# Reshaping a minibinder against NEDD8

An exposed isoleucine sits on the β-sheet of the ubiquitin-like protein NEDD8, with a leucine-bearing loop on one side and a tight glycine turn on the other. Here a 78-residue minibinder lays its third and fourth helices across that surface.

The target sequence is: MLIKVKTLTGKEIELDIEPNDKVERIKEKVEEKEGIPPPQQRLIFAGKQMNDDKTATDYKVTHHSFIYLQGKAPNSR

The starting binder is: MSRIEQLAEKFRNVPESEVEKLAEKIVEENNLSIDEIFDFANEVIDVFQELEDEDSEEQEKKMTALFDALQYLIKKLQ

In silico complex, binder last:
């Protein structure tokens, strides 16, 4: 299914995911497109931060769902 | 508590309708750089996640308002 990921800079990325994909796998697909390592990613759906060990289905992510991506800086600031 | 953390704490009791204007006011009055806006976003997200409870619709609206406001401000600085 196709989902959209939007960054704080306004970039939109389309990902093709499976309903049973873990959030960890979704973060790997984001890394392939944006270069942000998965441990430094925050994925937020419907106002809630997504946990790596849950699936897209667990959060009720569907076709054309919209997810925010915020990267944590590697340094303290 | 850091400067950025102190600024983010202002969002703890803010209704969704005021999130955009508060974000704009803080960034502009404090002359936050793009790097500081990224840090600020993460601190505000943490505040919003601590308030997660029975009103998920309000939390979704707050998150959307935050991202829209900060996206606009970052684009103006680029």

All structures and binding outcomes here are computed, and none has been measured.

At the start, the binder's helix 3 places Phe38 on target Leu8 and Thr9, and Ile45 on target Arg42, Ile44 and Gln70, while its Asp46 forms a salt bridge with that arginine. Helix 4 sets Met63 against target Ile44 and Gly47, and Phe67 against target Leu8, Ile44 and Tyr68. Each design is made from, and compared with, the best one so far, called the parent sequence.

## N42D and I45W

The prediction for N42D with I45W is that binding falls sharply. Binder Asn42 hydrogen-bonds to target Arg42 and the Gly71 backbone, and aspartate trades these bonds for a salt bridge to the arginine. Tryptophan keeps target Arg42 and Ile44 but loses Gln70, and binder Phe67 leaves target Ile44. The large indole may disturb the packing, though either change could be responsible.

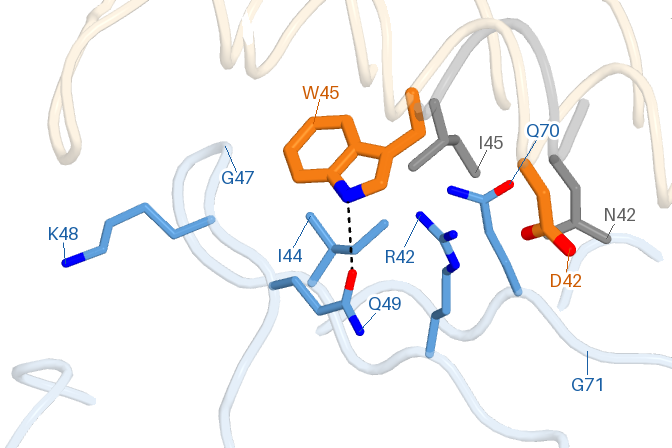
I45W and N42D near target Arg42, Ile44 and Gln70, with old side chains gray, new ones orange and target residues blue. Throughout, dashed lines are the polar contacts of just the one model drawn; the text counts only contacts that most of the models share.

## Q71I

Q71I is predicted to benefit binding. On helix 4, the glutamine hydrogen-bonds to target Lys6 and touches Thr9 and Gly10. Isoleucine gives up the bond and rests against target Lys6, Leu8 and Gly10, while binder Asp68 gains a hydrogen bond to target Tyr68. Its shape probably suits the Leu8 loop. This becomes the parent sequence.

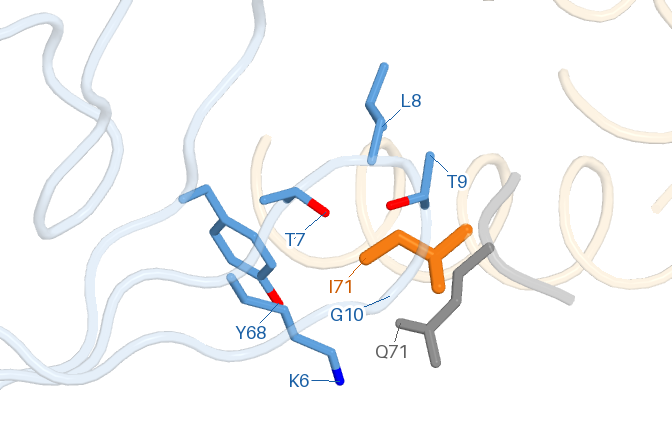
Q71I beside target Lys6, Leu8, Thr9 and Gly10.

## F38A

With F38A present, the binder's hold is expected to loosen. In the parent sequence, this helix 3 ring spans target Leu8, Thr9, Gly71 and Lys72. Alanine retains only a backbone hydrogen bond to target Gln70, and binder Asp35 loses its salt bridge to target Lys72. A methyl group seems too small to bridge the two loops.

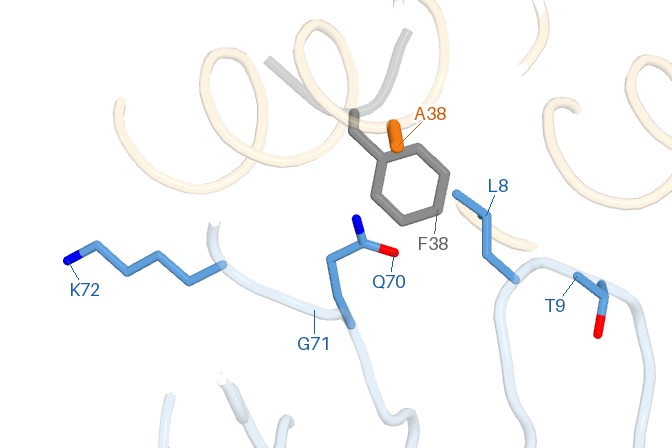
F38A with target Leu8, Thr9, Gly71 and Lys72.

## F38Y and N42G

Following F38Y and N42G, the target is predicted to be bound better. Tyrosine keeps the ring's contacts except for target Thr9. One turn along, glycine sheds the side-chain hydrogen bonds to target Arg42 and Gln70 but keeps the backbone bond to Arg42. Binder Ile45 shifts from target Arg42 to Ile44, and binder Phe67 gains target Leu69. Removing a side chain may let the helix settle, but neither change is isolated. Both are carried forward.

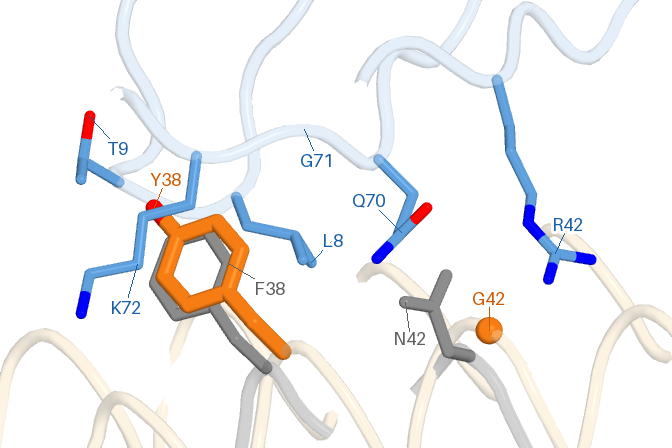
F38Y and N42G near target Leu8, Arg42, Gln70 and Lys72.

## M63A and L70E

The M63A, L70E variant is computed to bind far worse. Alanine still touches target Gly47 but cannot reach Ile44. Binder Leu70 only grazes target Leu8, whereas glutamate lies against it and hydrogen-bonds to target Gln70. Binder Ile45 also loses target Ile44 and Gln70. Uncovering one hydrophobic residue and putting a charge beside another could both be costly.

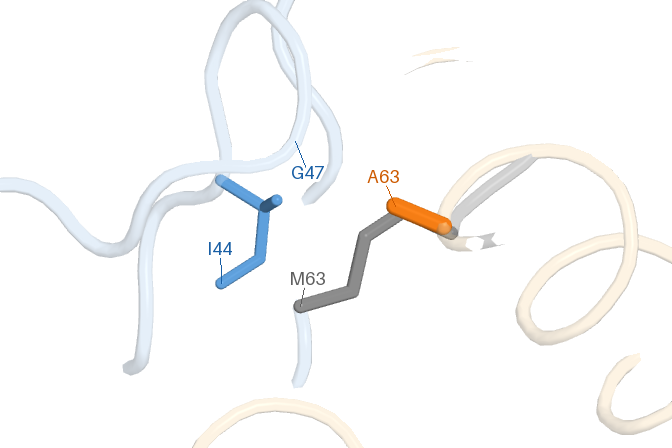
M63A opposite target Ile44 and Gly47.

## F67Y and I74V

Grafting F67Y and I74V onto the parent sequence greatly loosens its predicted grip. The tyrosine hydrogen-bonds to the backbone of target Leu69 and Gln70, but loses the phenylalanine's contact with Ile44. Further along helix 4, valine touches target Thr9 instead of Leu8. The new polar bonds apparently fail to repay the lost hydrophobic packing.

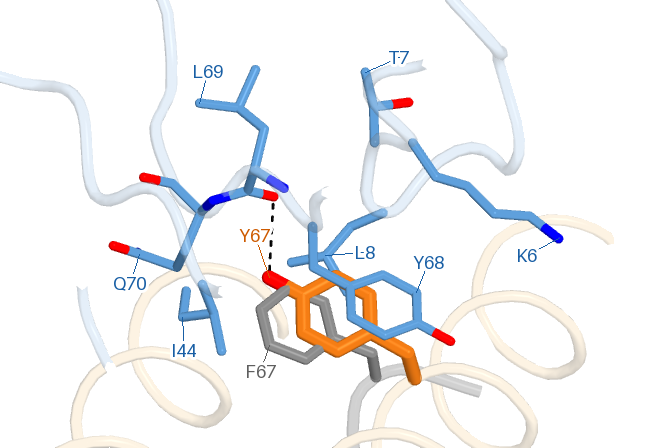
F67Y among target Leu8, Ile44, Tyr68, Leu69 and Gln70.

## Y38R and Q78T

For Y38R with Q78T, predicted binding is down. Arginine keeps the tyrosine's contacts with target Leu8 and Lys72 but misses Gly71. At the binder's C-terminus, threonine loses a faint contact with target Thr9. A flexible, charged chain may fill the space at position 38 less well than a ring, although the terminal change could contribute.

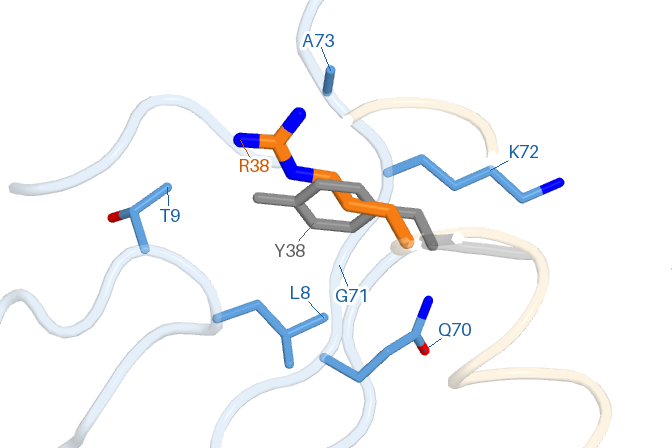
Y38R beside target Leu8, Gly71 and Lys72.

## E60D and M63L

E60D with M63L is expected to be detrimental to binding. Both helix 4 residues keep their partners, with aspartate on target Ala46 and leucine on target Ile44 and Gly47. Binder Asp68 loses its hydrogen bond to target Tyr68, but otherwise the contacts explain little.

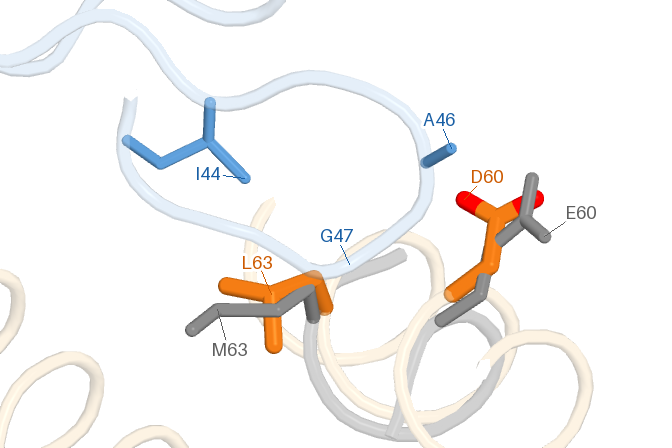
M63L and E60D with target Ile44, Ala46 and Gly47.

## Y38F and Q59Y

Once Y38F and Q59Y are in place, the modelled hold loosens greatly. Phenylalanine keeps the contacts at position 38 and regains target Thr9. Early in helix 4, Tyr59 leans on target Gly47 but loses the glutamine's hydrogen bond to its backbone. Binder Gln49 loses its bond to the same glycine, and binder Ile45 leaves target Ile44. Poorer anchoring at the turn is plausible, but the missing hydroxyl at position 38 may matter too.

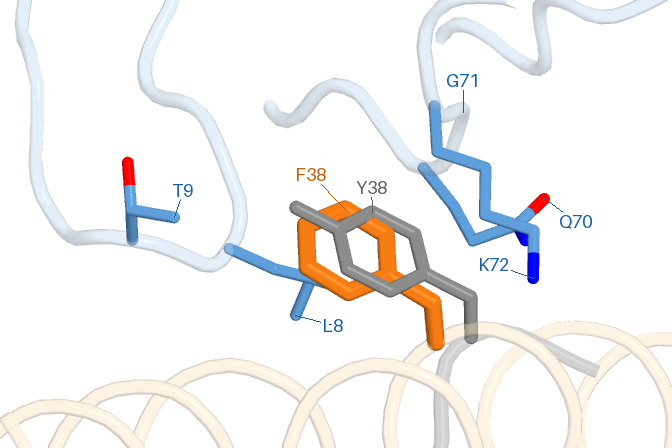
Y38F near target Leu8, Thr9, Gly71 and Lys72.

## I74T

After I74T, the target is predicted to be bound less well than by the parent sequence. The isoleucine, late in helix 4, lies against target Leu8, and threonine replaces this packing with a hydrogen bond to that residue's backbone. Binder Phe67 also loses target Leu69. The result suggests that nonpolar contact is worth more here than a polar bond.

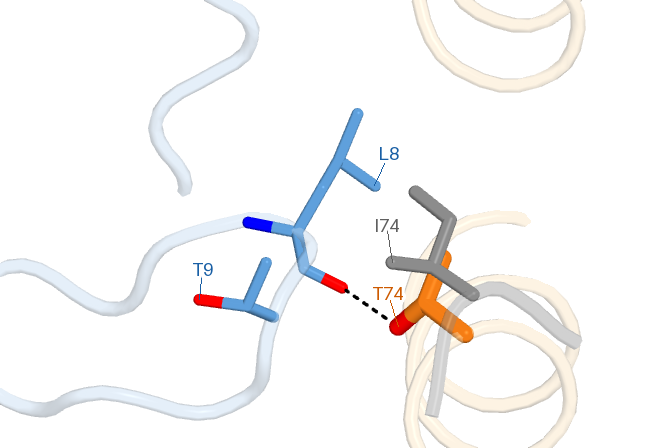
I74T next to target Leu8 and Thr9.

## M63T and I74N

The variant carrying M63T and I74N binds far worse in the prediction. Threonine scarcely reaches target Ile44 and Gly47, which methionine covers, and asparagine swaps packing against target Leu8 for a bond to its backbone. Helix 4 probably suffers from having polar groups at two hydrophobic contact points.

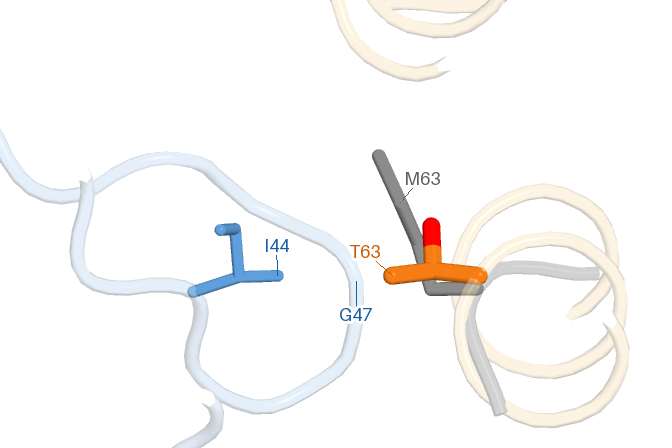
M63T facing target Ile44 and Gly47.

## F67A

Putting F67A into the parent sequence severely weakens its computed grip. The ring touches target Leu8, Ile44, Tyr68, Leu69 and Gln70, and alanine keeps only Tyr68. Binder Asp68 also loses its bond to that tyrosine. As a single change, this is good evidence that binder Phe67 anchors the middle of the interface.

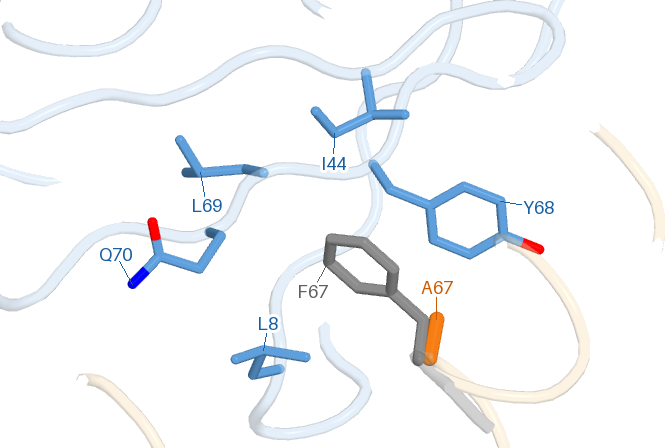
F67A amid target Leu8, Ile44, Tyr68, Leu69 and Gln70.

## E60Q and I71L

The call for E60Q with I71L is a large drop in predicted binding. Glutamine still meets target Ala46, and leucine still meets target Lys6, Leu8 and Gly10, although binder Gln49 loses its bond to the target Gly47 backbone. Lost charge or altered branching might matter, but the contacts do not account for so large an effect.

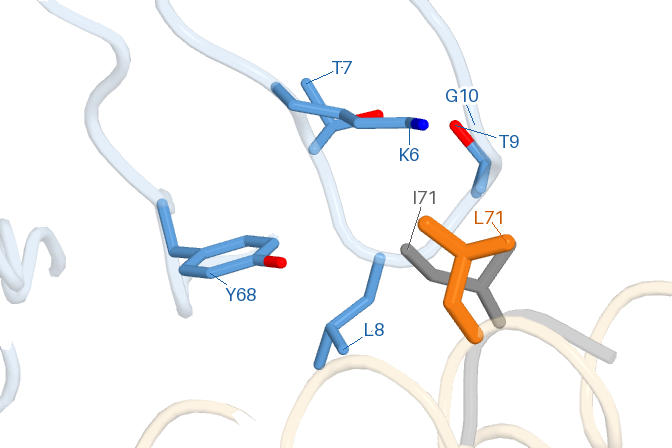
I71L alongside target Lys6, Leu8 and Gly10.

## I45Q

I45Q is predicted to be very harmful to binding. From helix 3, the isoleucine contacts target Ile44 and Gln70, whereas glutamine keeps only Ile44. An amide against this hydrophobic surface probably gives up water without finding a hydrogen-bond partner in return.

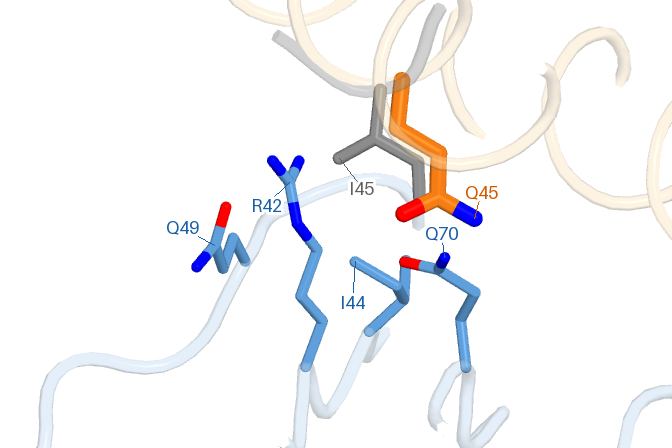
I45Q with target Arg42, Ile44 and Gln70.

## G42N and L70Y

With G42N and L70Y present, the hold is expected to slacken greatly. Asparagine restores its hydrogen bonds to target Arg42 and Gln70, while tyrosine, like the leucine before it, only brushes target Leu8. Binder Ile45 moves from target Ile44 back to Arg42, and binder Phe67 loses target Leu69. This reverses shifts seen when glycine came in, which hints that glycine permits better packing, though the tyrosine may share the blame.

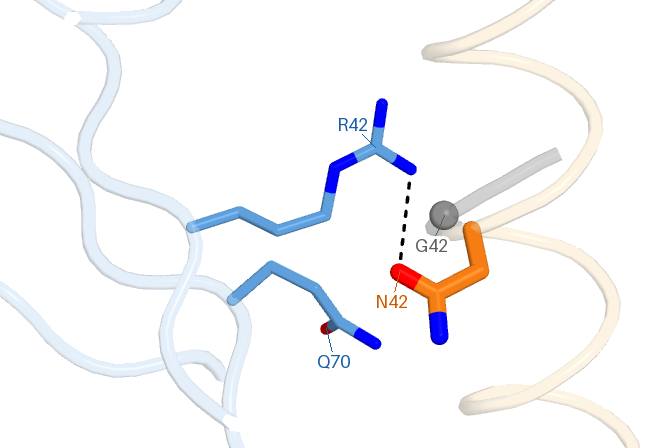
G42N near target Arg42 and Gln70.

## M63L

Following M63L alone, the target is bound worse in the model. Leucine keeps target Gly47 but here loses Ile44. It retains that contact when paired with E60D and still fares worse, so the likelier explanation is that methionine's long, flexible chain simply fits this spot better.

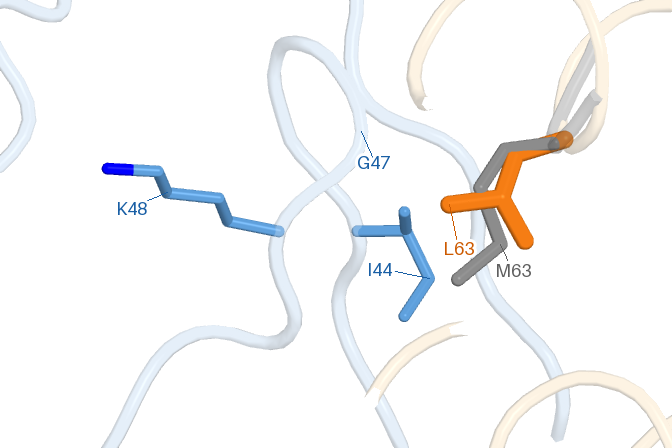
M63L beside target Ile44, Gly47 and Lys48.

## Q49L and D68E

The Q49L, D68E variant is predicted to bind better. On helix 3, leucine stays against target Gln49 but gives up contact with Lys48 and hydrogen bonds to the Gly47 and Gln49 backbone. On helix 4, glutamate keeps the aspartate's bond to target Tyr68, lies against that residue and adds a salt bridge to target Lys6. Binder Ile45 also regains target Arg42. The longer acid's reach is an attractive explanation, but the two changes are not separated. Both enter the parent sequence.

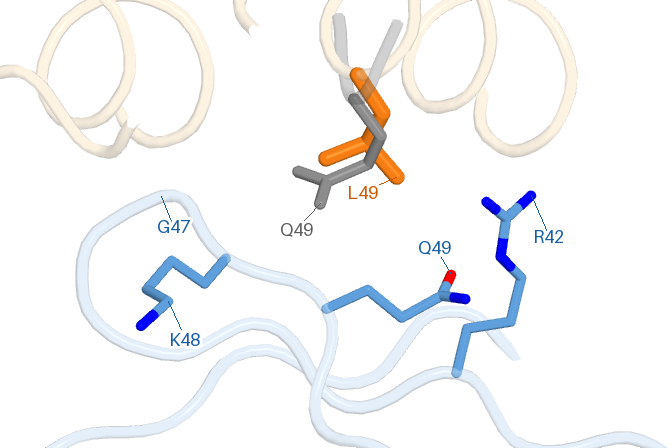
Q49L near target Gly47, Lys48 and Gln49.

## Q59H and F67A

Adding Q59H and F67A to the parent sequence greatly loosens its predicted grip. Histidine preserves the glutamine's packing and hydrogen bond at target Gly47, while alanine again loses target Leu8, Ile44, Leu69 and Gln70. Given the result for F67A alone, the missing ring is probably enough to explain this.

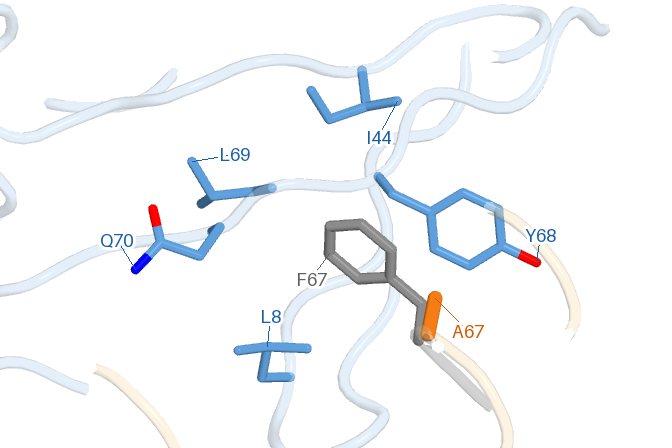
F67A opposite target Leu8, Ile44 and Tyr68.

## The resulting binder

The best design combines F38Y, N42G, Q49L, D68E and Q71I. It is predicted to bind far better than the starting binder, and its interface is modelled with confidence.

Its sequence is: MSRIEQLAEKFRNVPESEVEKLAEKIVEENNLSIDEIYDFAGEVIDVFLELEDEDSEEQEKKMTALFEALIYLIKKLQ

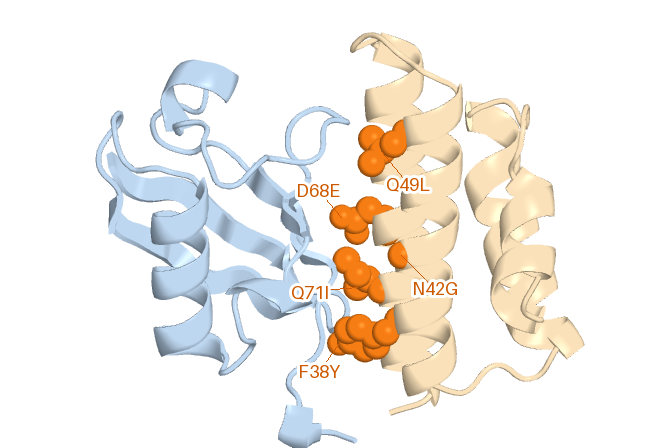
The whole final complex, with the target pale blue, the binder pale orange and side chains that differ from the start as orange spheres.

## What NEDD8 wants from a binder

The predictions favor well-fitted hydrophobic cover for target Leu8 and Ile44. Binder Phe67 spans both, with Ile45 and Met63 closing around the target's isoleucine. An aromatic ring at binder position 38, together with Ile71 and Ile74, surrounds the target's leucine. Glycine at binder position 42 and leucine at 49 belong to the favored combination, though each arrives with a second change.

Around this core, the favored design pairs acids with the target's basic residues: binder Asp35, Asp46, Asp55 and Glu68 meet target Lys72, Arg42, Lys48 and Lys6, respectively. Binder Gln59 hydrogen-bonds to the target Gly47 backbone. None of these binder residues is tested on its own.

The predictions argue against stripping the rings from binder positions 38 and 67, putting polar side chains at 45 or 74, or shortening Met63, even to leucine. Above all, they disfavor giving up packing against target Leu8 or Ile44 in exchange for a hydrogen bond.